A binder at this site on the acyl-coenzyme A thioesterase 13-like protein of Periplaneta americana faced a mixed chemical problem. The largely helical surface set nonpolar side chains, which favor burial, beside charged groups, which are costly to strip of water without a partner. Structures and binding effects here were all model predictions, and experiments might show otherwise.

Target sequence: MSRNGLKFMESLFKKLVTAKDIDRVLENVKITNVGEGSLQAELLLAPEHQNKRGTLHGGMTATLVDMLSTMALMTHEVGVPGVTVDLHISYLKTATTGETVVIDCNTLKAGKSLAFLDIELKMKETGKLIAKASHTKHIGSV

Starting nanobody: QVQLQESGGGLVQAGGSLRLSCAASGSNFRMKLVGWYRQAPGKQREFVAISFKGYIKYAGSVKGRFTISRDNAKNTVYLQMNSLEPEDTAVYYCNVDDEGDDYWGQGTQVTVSA

The two are predicted to dock like this:
Amino acid sequence: MSRNGLKFMESLFKKLVTAKDIDRVLENVKITNVGEGSLQAELLLAPEHQNKRGTLHGGMTATLVDMLSTMALMTHEVGVPGVTVDLHISYLKTATTGETVVIDCNTLKAGKSLAFLDIELKMKETGKLIAKASHTKHIGSV
Amino acid sequence: QVQLQESGGGLVQAGGSLRLSCAASGSNFRMKLVGWYRQAPGKQREFVAISFKGYIKYAGSVKGRFTISRDNAKNTVYLQMNSLEPEDTAVYYCNVDDEGDDYWGQGTQVTVSA
């Protein structure tokens, strides 16, 4: 959880989101904390993050989970980006423009072949859970 | 401090290939974010390719034509550039991001003639 770890992950994230692909939807995400296998970020919700009903788009949530949990894994000593095997998201509460979401990612285990990641999205102001996700990645060398 | 030395630039006809090399001293590329950027005259420096822990990303304009690689034993990063086009003409810079601090080489000129 050194200051250098946060600075590095911010720099990496910035380079990743400017590459004119799906990840650019994350350009206003701020990484707020980095540990060993863990990462916390925030997003102030804006109209571009909404579905037609004016709430955080489920696909946007999935993009946050996928990208940020992979970055959390990369902070783990043996962690690599890997490839997604399974991504499960429970959508528990809506969030709207003007609200800030906290994304809290943790590596539960990084083995030889598989990594298991835990992700929670919470409303910053209330601490209430917006979504809960599990992400399994293949990280084997082959 | 990290010092970077690019080589391999030059003049090449459109459709040709070049391989750029970047050697580091004072540190190594293992576990560091490494990349290639380029700057055409009168334009801002732009992203070409980055690599970190097996993660590789390319700019859309070079995807499929350029390949970043590294040889950690030789402390060297490469950029293989195939199917070169005149718009690839630029000074190419090697970059290492060491814990959030960017280090840059002096650049090597690549010129692609029609």

Residues were numbered sequentially along each chain, without an antibody scheme. Each round altered the parent sequence, meaning the best nanobody so far.

## Round 1: positions 52 and 55

Leucine in place of Phe52 and threonine in place of Tyr55, both in CDR2, were together predicted to weaken binding. Phe52 had rested against the target's Phe8, Leu12 and Met74, and Tyr55 against its Leu16 and Pro81. The variant could not be placed reliably. Smaller side chains may have covered this nonpolar surface poorly, but neither change could be blamed individually.

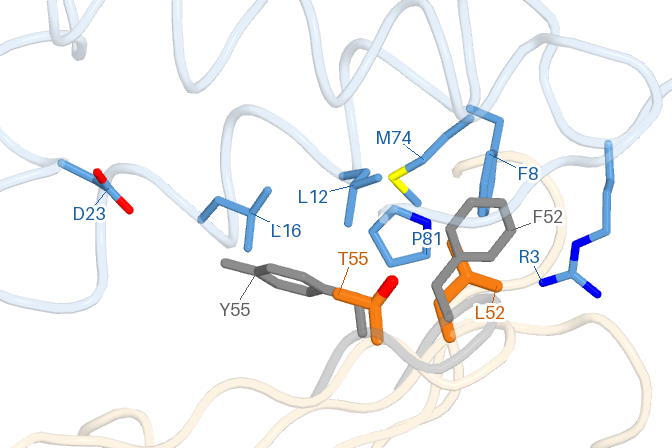
Leu52 and Thr55 near target Phe8, Leu12, Leu16, Met74 and Pro81, with old side chains gray, new ones orange and target residues blue. In every panel, a dashed line is a polar contact in that particular model; some don't hold up in repeat predictions, and the text doesn't count them.

## Round 2: position 97

Asparagine in place of Asp97 in CDR3 was predicted to be tolerated, without gain. Aspartate had contacted the target's Phe8, hydrogen-bonded to Ser11 and formed a salt bridge with Lys15, whereas asparagine only grazed them. A new hydrogen bond from the binder's Asn95 to Lys15 perhaps compensated. The parent sequence was kept.

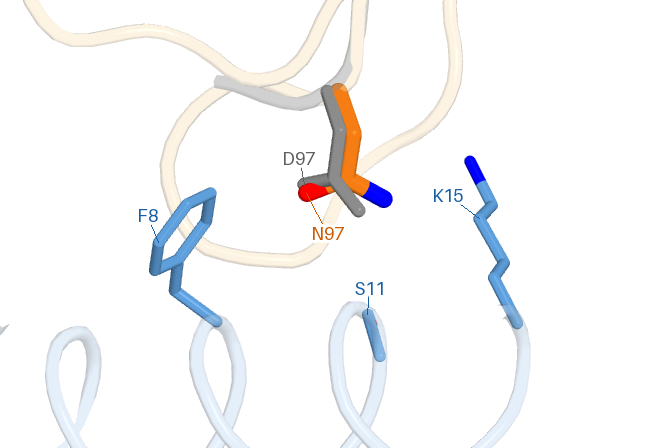
Asparagine in place of Asp97, with target Phe8, Ser11 and Lys15.

## Round 3: position 33

In CDR1, phenylalanine in place of Leu33 was expected to reduce affinity. Leucine had lain against the target's Phe8, Leu12 and Lys15. No dependable binding geometry emerged for the variant, so crowding by the ring remained a conjecture.

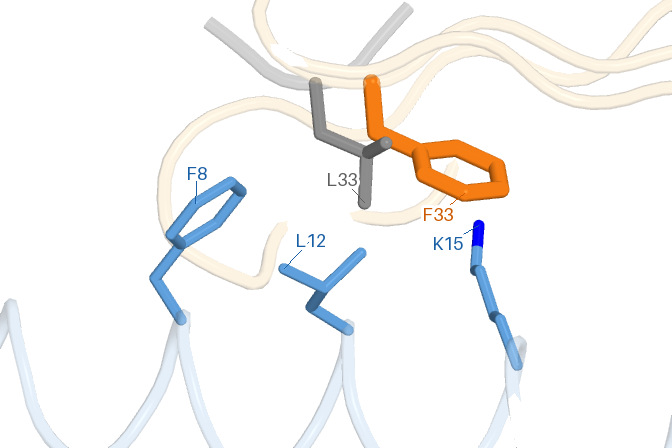
Phenylalanine in place of Leu33, with target Phe8, Leu12 and Lys15.

## Round 4: position 99

Tryptophan in place of Glu99 in CDR3 was predicted to strengthen binding and entered the parent sequence. Glutamate had contacted and hydrogen-bonded to the target's Asn4. The indole instead met Met1, Arg3, Gly5, Phe8, Met9 and Thr75, probably burying more nonpolar surface.

Elsewhere, the binder's Tyr37 gained a hydrogen bond to target Lys15, and Tyr55 reached target Met74. Leu33 lost contact with Lys15, while Lys57 and Asp97 lost their hydrogen bonds to the target's Leu16 backbone and Ser11, respectively.

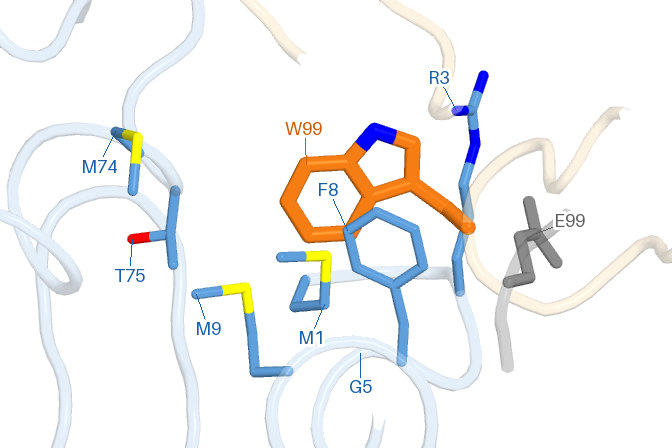
Tryptophan in place of Glu99, with target Met1, Arg3, Gly5, Phe8, Met9 and Thr75.

## Round 5: position 52

Tryptophan in place of Phe52 in CDR2 was expected to enhance affinity and was carried forward. It preserved contact with the target's Phe8, Leu12 and Met74 and added Met9, suggesting that the larger ring filled this hydrophobic patch better. The binder's Trp99 exchanged Met9 for target Asn4 and Val34, and Tyr55 gained a hydrogen bond to target Asp23.

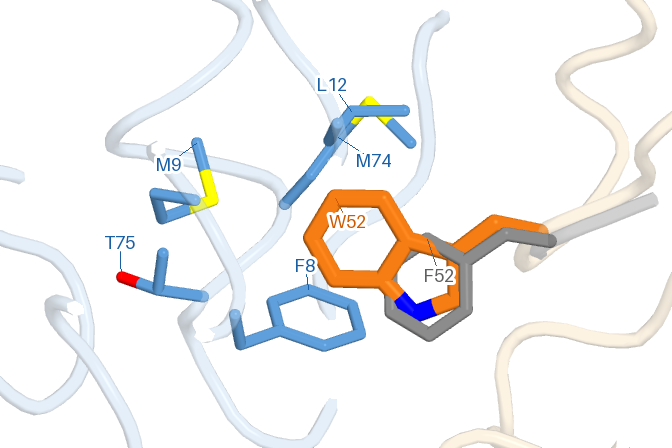
Tryptophan in place of Phe52, with target Phe8, Met9, Leu12 and Met74.

## Round 6: positions 54 and 101

Glutamine in place of Gly54 in CDR2, combined with serine in place of Asp101 in CDR3, was predicted to be severely damaging. The original residues had only brushed the target's Pro81 and Asn4, respectively, yet the variant had no reliable placement. Losing glycine's backbone freedom may have mattered, but the two changes were not separated.

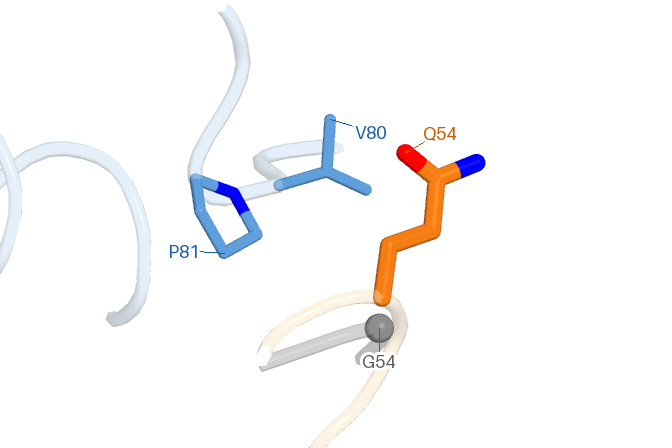
Glutamine in place of Gly54, with target Val80 and Pro81.

## Round 7: position 33

Tyrosine in place of Leu33 in CDR1 was predicted to weaken binding. It retained leucine's contact with the target's Phe8 and added both packing and a hydrogen bond with Lys15. These gains did not explain the result, although an aromatic ring may have been too bulky here.

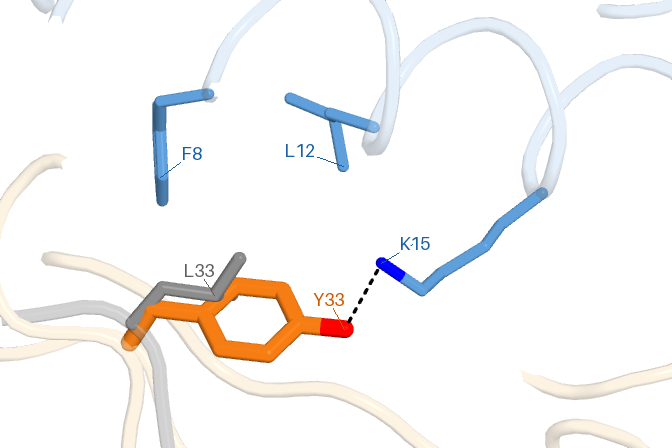
Tyrosine in place of Leu33, with target Phe8, Leu12 and Lys15.

## Round 8: position 50

With phenylalanine in place of Ile50 in CDR2, predicted affinity was essentially unchanged. Isoleucine had met only the target's Lys15, while the ring also reached Leu12 and Leu16. This wider nonpolar contact brought no evident benefit, and the parent sequence kept isoleucine.

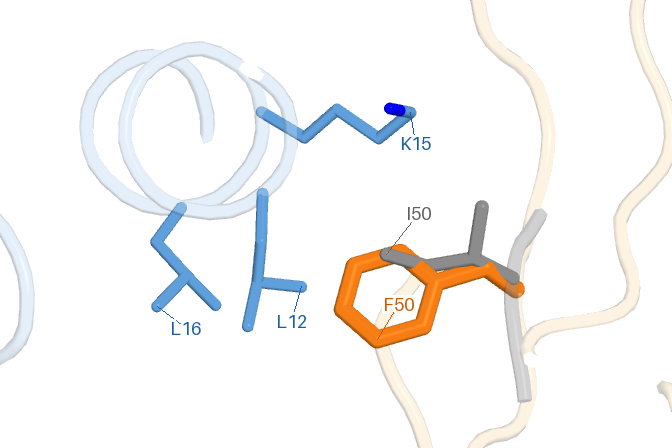
Phenylalanine in place of Ile50, with target Leu12, Lys15 and Leu16.

## Round 9: position 59

Histidine in place of Ala59 in CDR2 was predicted to be neutral and was not adopted. Alanine had made no persistent contact, and the longer histidine just reached the target's Thr18, apparently too lightly to matter.

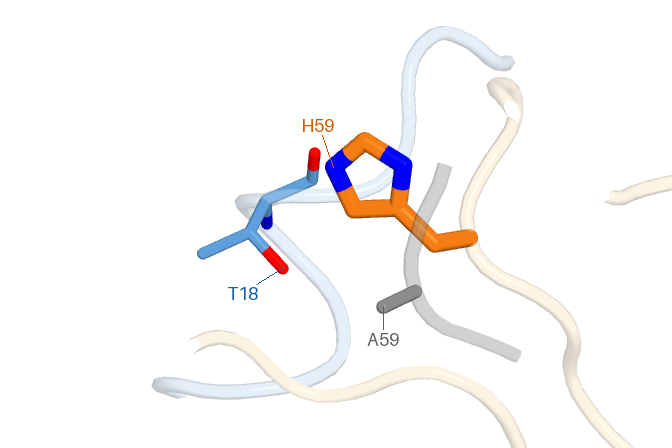
Histidine in place of Ala59, with target Thr18.

## Round 10: position 100

Proline in place of Gly100 in CDR3 was expected to reduce affinity sharply. Glycine had skimmed the target's Asn4, Lys7 and Phe8, and the variant could not be positioned with confidence. Proline restricts the backbone and lacks an amide hydrogen, either of which could have disturbed the loop carrying Trp99.

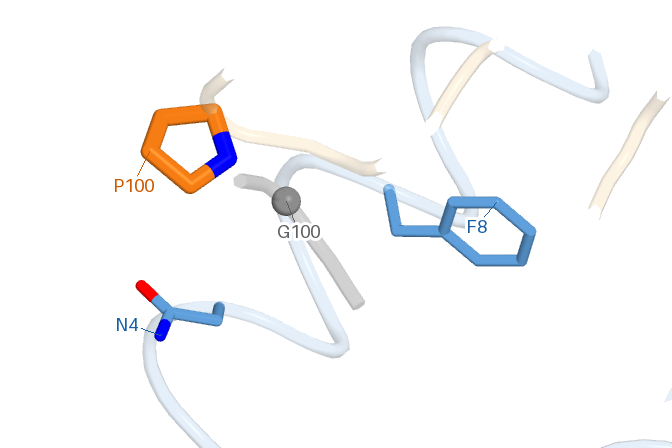
Proline in place of Gly100, with target Asn4 and Phe8.

## Round 11: position 57

Tryptophan in place of Lys57 in CDR2 was predicted to be damaging. Lysine had lain along the target's Leu16 and Ala19 and formed salt bridges with Asp21 and Asp23. Tryptophan kept only Leu16, and the binder's Tyr55 lost its Leu16 contact and Asp23 hydrogen bond. The acidic loop and its surroundings appeared to favor a flexible, positively charged partner.

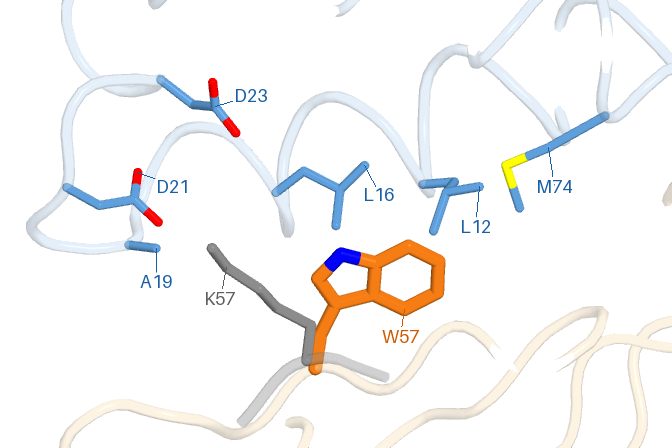
Tryptophan in place of Lys57, with target Leu16, Ala19, Asp21 and Asp23.

## Round 12: position 33

Phenylalanine in place of Leu33, now in the parent sequence bearing Trp52 and Trp99, was again predicted to weaken binding. The ring met the target's Phe8, Leu12 and Lys15, where leucine met only Phe8. As with tyrosine, the added contacts left the loss unexplained, though a poor fit for aromatic rings in CDR1 at this position was plausible.

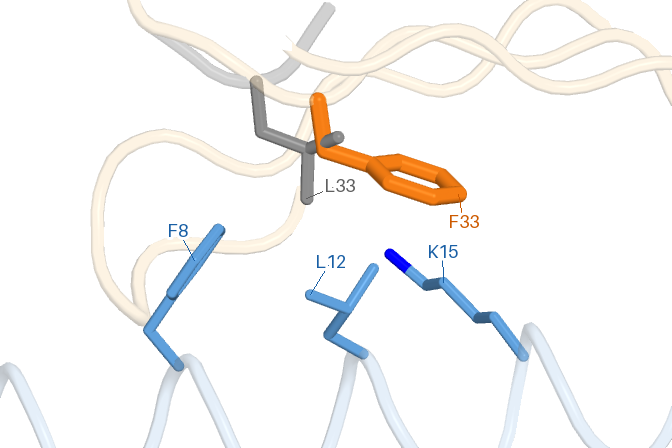
Phenylalanine in place of Leu33, with target Phe8, Leu12 and Lys15.

## Round 13: positions 50 and 59

Phenylalanine in place of Ile50 together with histidine in place of Ala59 was predicted to be advantageous, and both CDR2 changes joined the parent sequence. Phe50 again extended contact from the target's Lys15 to Leu12 and Leu16, while His59 now settled against Thr18. In the binder's framework, Gly60 gained a backbone-to-backbone hydrogen bond with Thr18, and Lys63 a salt bridge with target Asp21. Trp52 lost target Met9.

Since each change had been neutral alone, the benefit seemed cooperative, perhaps because the pair seated this edge of the nanobody more closely.

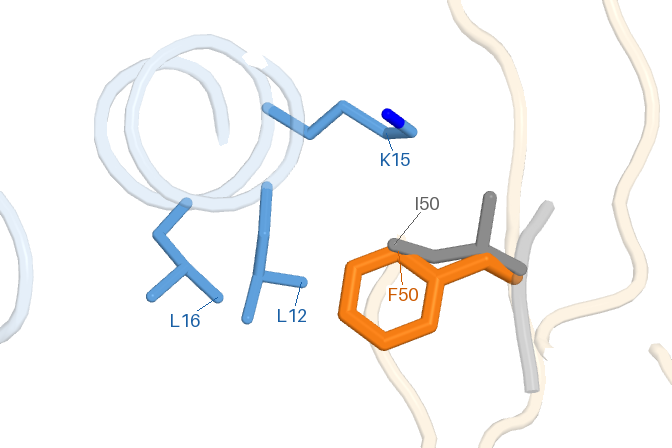
Phenylalanine in place of Ile50, with target Leu12, Lys15 and Leu16.

## Round 14: position 50

Tyrosine in place of Phe50 in CDR2 was predicted to weaken binding greatly. Both rings contacted the target's Leu12, Lys15 and Leu16, and the binder's Leu33 even gained Leu12, so the contacts did not account for the decline. The added hydroxyl may have been buried without a hydrogen-bonding partner.

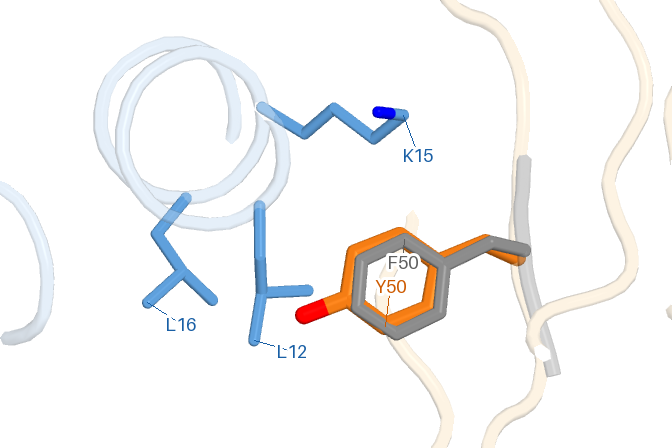
Tyrosine in place of Phe50, with target Leu12, Lys15 and Leu16.

## Round 15: position 58

Asparagine in place of Tyr58 in CDR2 was predicted to be tolerated but offered no advantage, so tyrosine stayed. Either residue made only glancing contact with the target's Ala19, suggesting that this side chain contributed little. The binder's Leu33 regained contact with target Lys15.

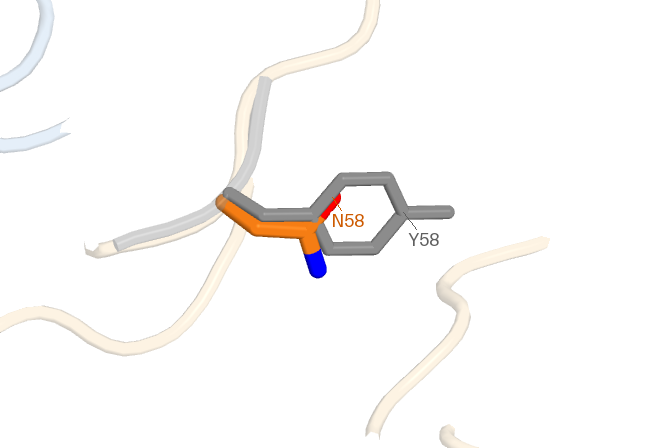
Asparagine in place of Tyr58, with no target residue close enough to be drawn.

## Round 16: position 101

Glutamate in place of Asp101 in CDR3 was expected to leave affinity about the same and was not retained. Aspartate's faint contact with the target's Asn4 disappeared, consistent with a peripheral position that accepted either acid.

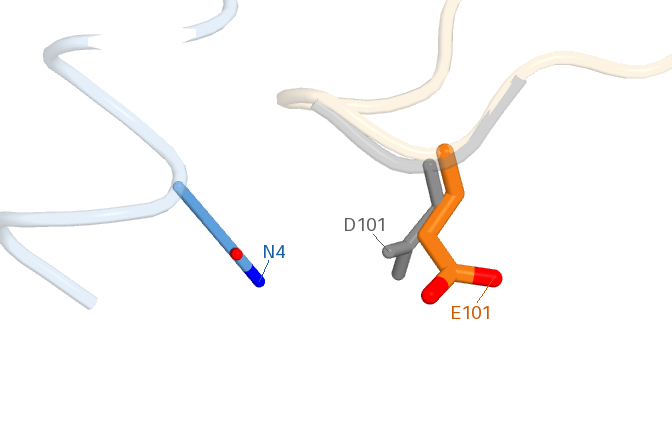
Glutamate in place of Asp101, with target Asn4.

## Round 17: positions 33 and 99

Alanine in place of Leu33 in CDR1 and valine in place of Trp99 in CDR3 were jointly predicted to be highly damaging. Alanine still touched the target's Phe8. Tryptophan had covered target Asn4, Gly5, Phe8, Val34 and Thr75, but valine met only Met1 and Asn4.

The binder's Phe50 also lost target Leu16, and Gly100 lost a backbone hydrogen bond to target Lys7, although Trp52 recovered Met9. Reduced nonpolar burial was a likely cause, but it could not be apportioned between the changes.

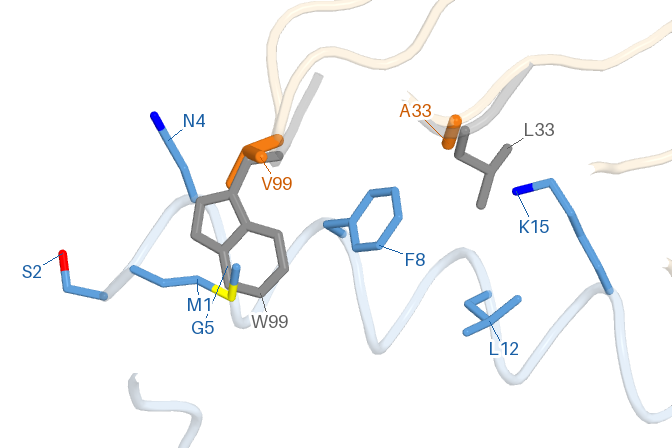
Valine in place of Trp99 and alanine in place of Leu33, with target Met1, Asn4, Gly5, Phe8 and Leu12.

## Round 18: position 59

Threonine in place of His59 in CDR2 was expected to reduce affinity. It exchanged histidine's packing against the target's Thr18 for a hydrogen bond to the same residue. That bond, probably in competition with water, may have been worth less than the ring's contact, and histidine stayed.

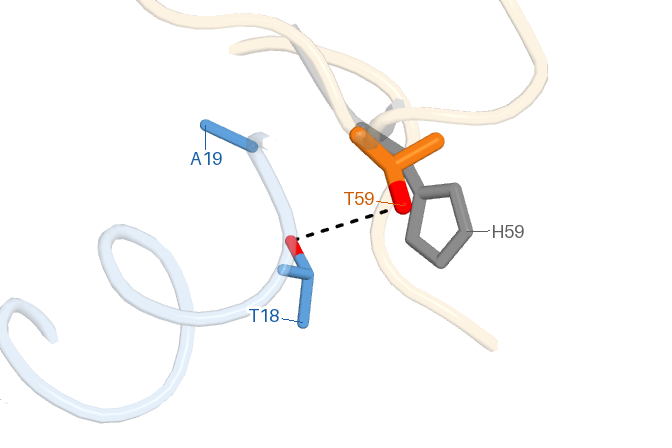
Threonine in place of His59, with target Thr18 and Ala19.

## The resulting design

The best design came from round 13 and differed from the start by Phe50, Trp52, His59 and Trp99. Its interface was modelled with confidence, and it was predicted to bind far more strongly than the starting nanobody.

Final nanobody: QVQLQESGGGLVQAGGSLRLSCAASGSNFRMKLVGWYRQAPGKQREFVAFSWKGYIKYHGSVKGRFTISRDNAKNTVYLQMNSLEPEDTAVYYCNVDDWGDDYWGQGTQVTVSA

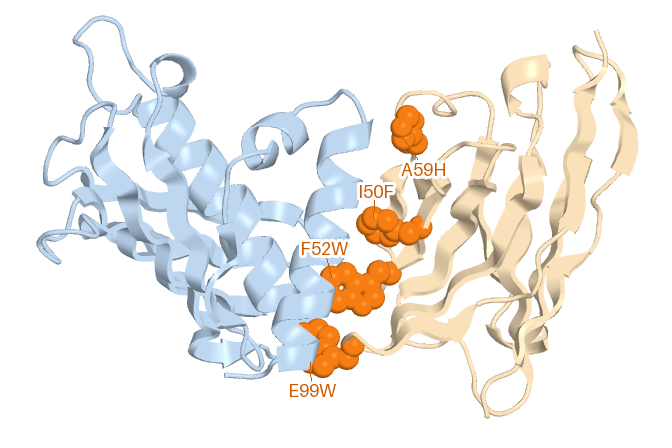
The whole final complex, with the target pale blue, the binder pale orange and side chains that differ from the start as orange spheres.

The predictions favored large aromatic side chains over the target's nonpolar helical surface: binder Trp99 against Gly5, Phe8, Val34 and Thr75, and Trp52 against Phe8, Leu12 and Met74. They also favored Phe50, over target Leu12, Lys15 and Leu16, when paired with His59 against target Thr18.

Polar contacts bordered this core. Binder Lys57 paired with target Asp21 and Asp23, while Tyr55 hydrogen-bonded to Asp23 and covered Leu16, Met71, Met74 and Pro81. Binder Lys53, never varied, hydrogen-bonded to the target backbone at Met74, His76 and Gly79. Positions 58, 97 and 101 each tolerated the single substitution tried.

The predictions disfavored aromatic rings in place of Leu33, tyrosine at 50, tryptophan in place of Lys57, threonine in place of His59 and proline in place of Gly100. Shrinking positions 52 and 55 together, or 33 and 99 together, was also unfavorable, as was combining Gln54 with Ser101. Added bulk was favored only at particular positions, and extra contacts alone did not ensure stronger predicted binding.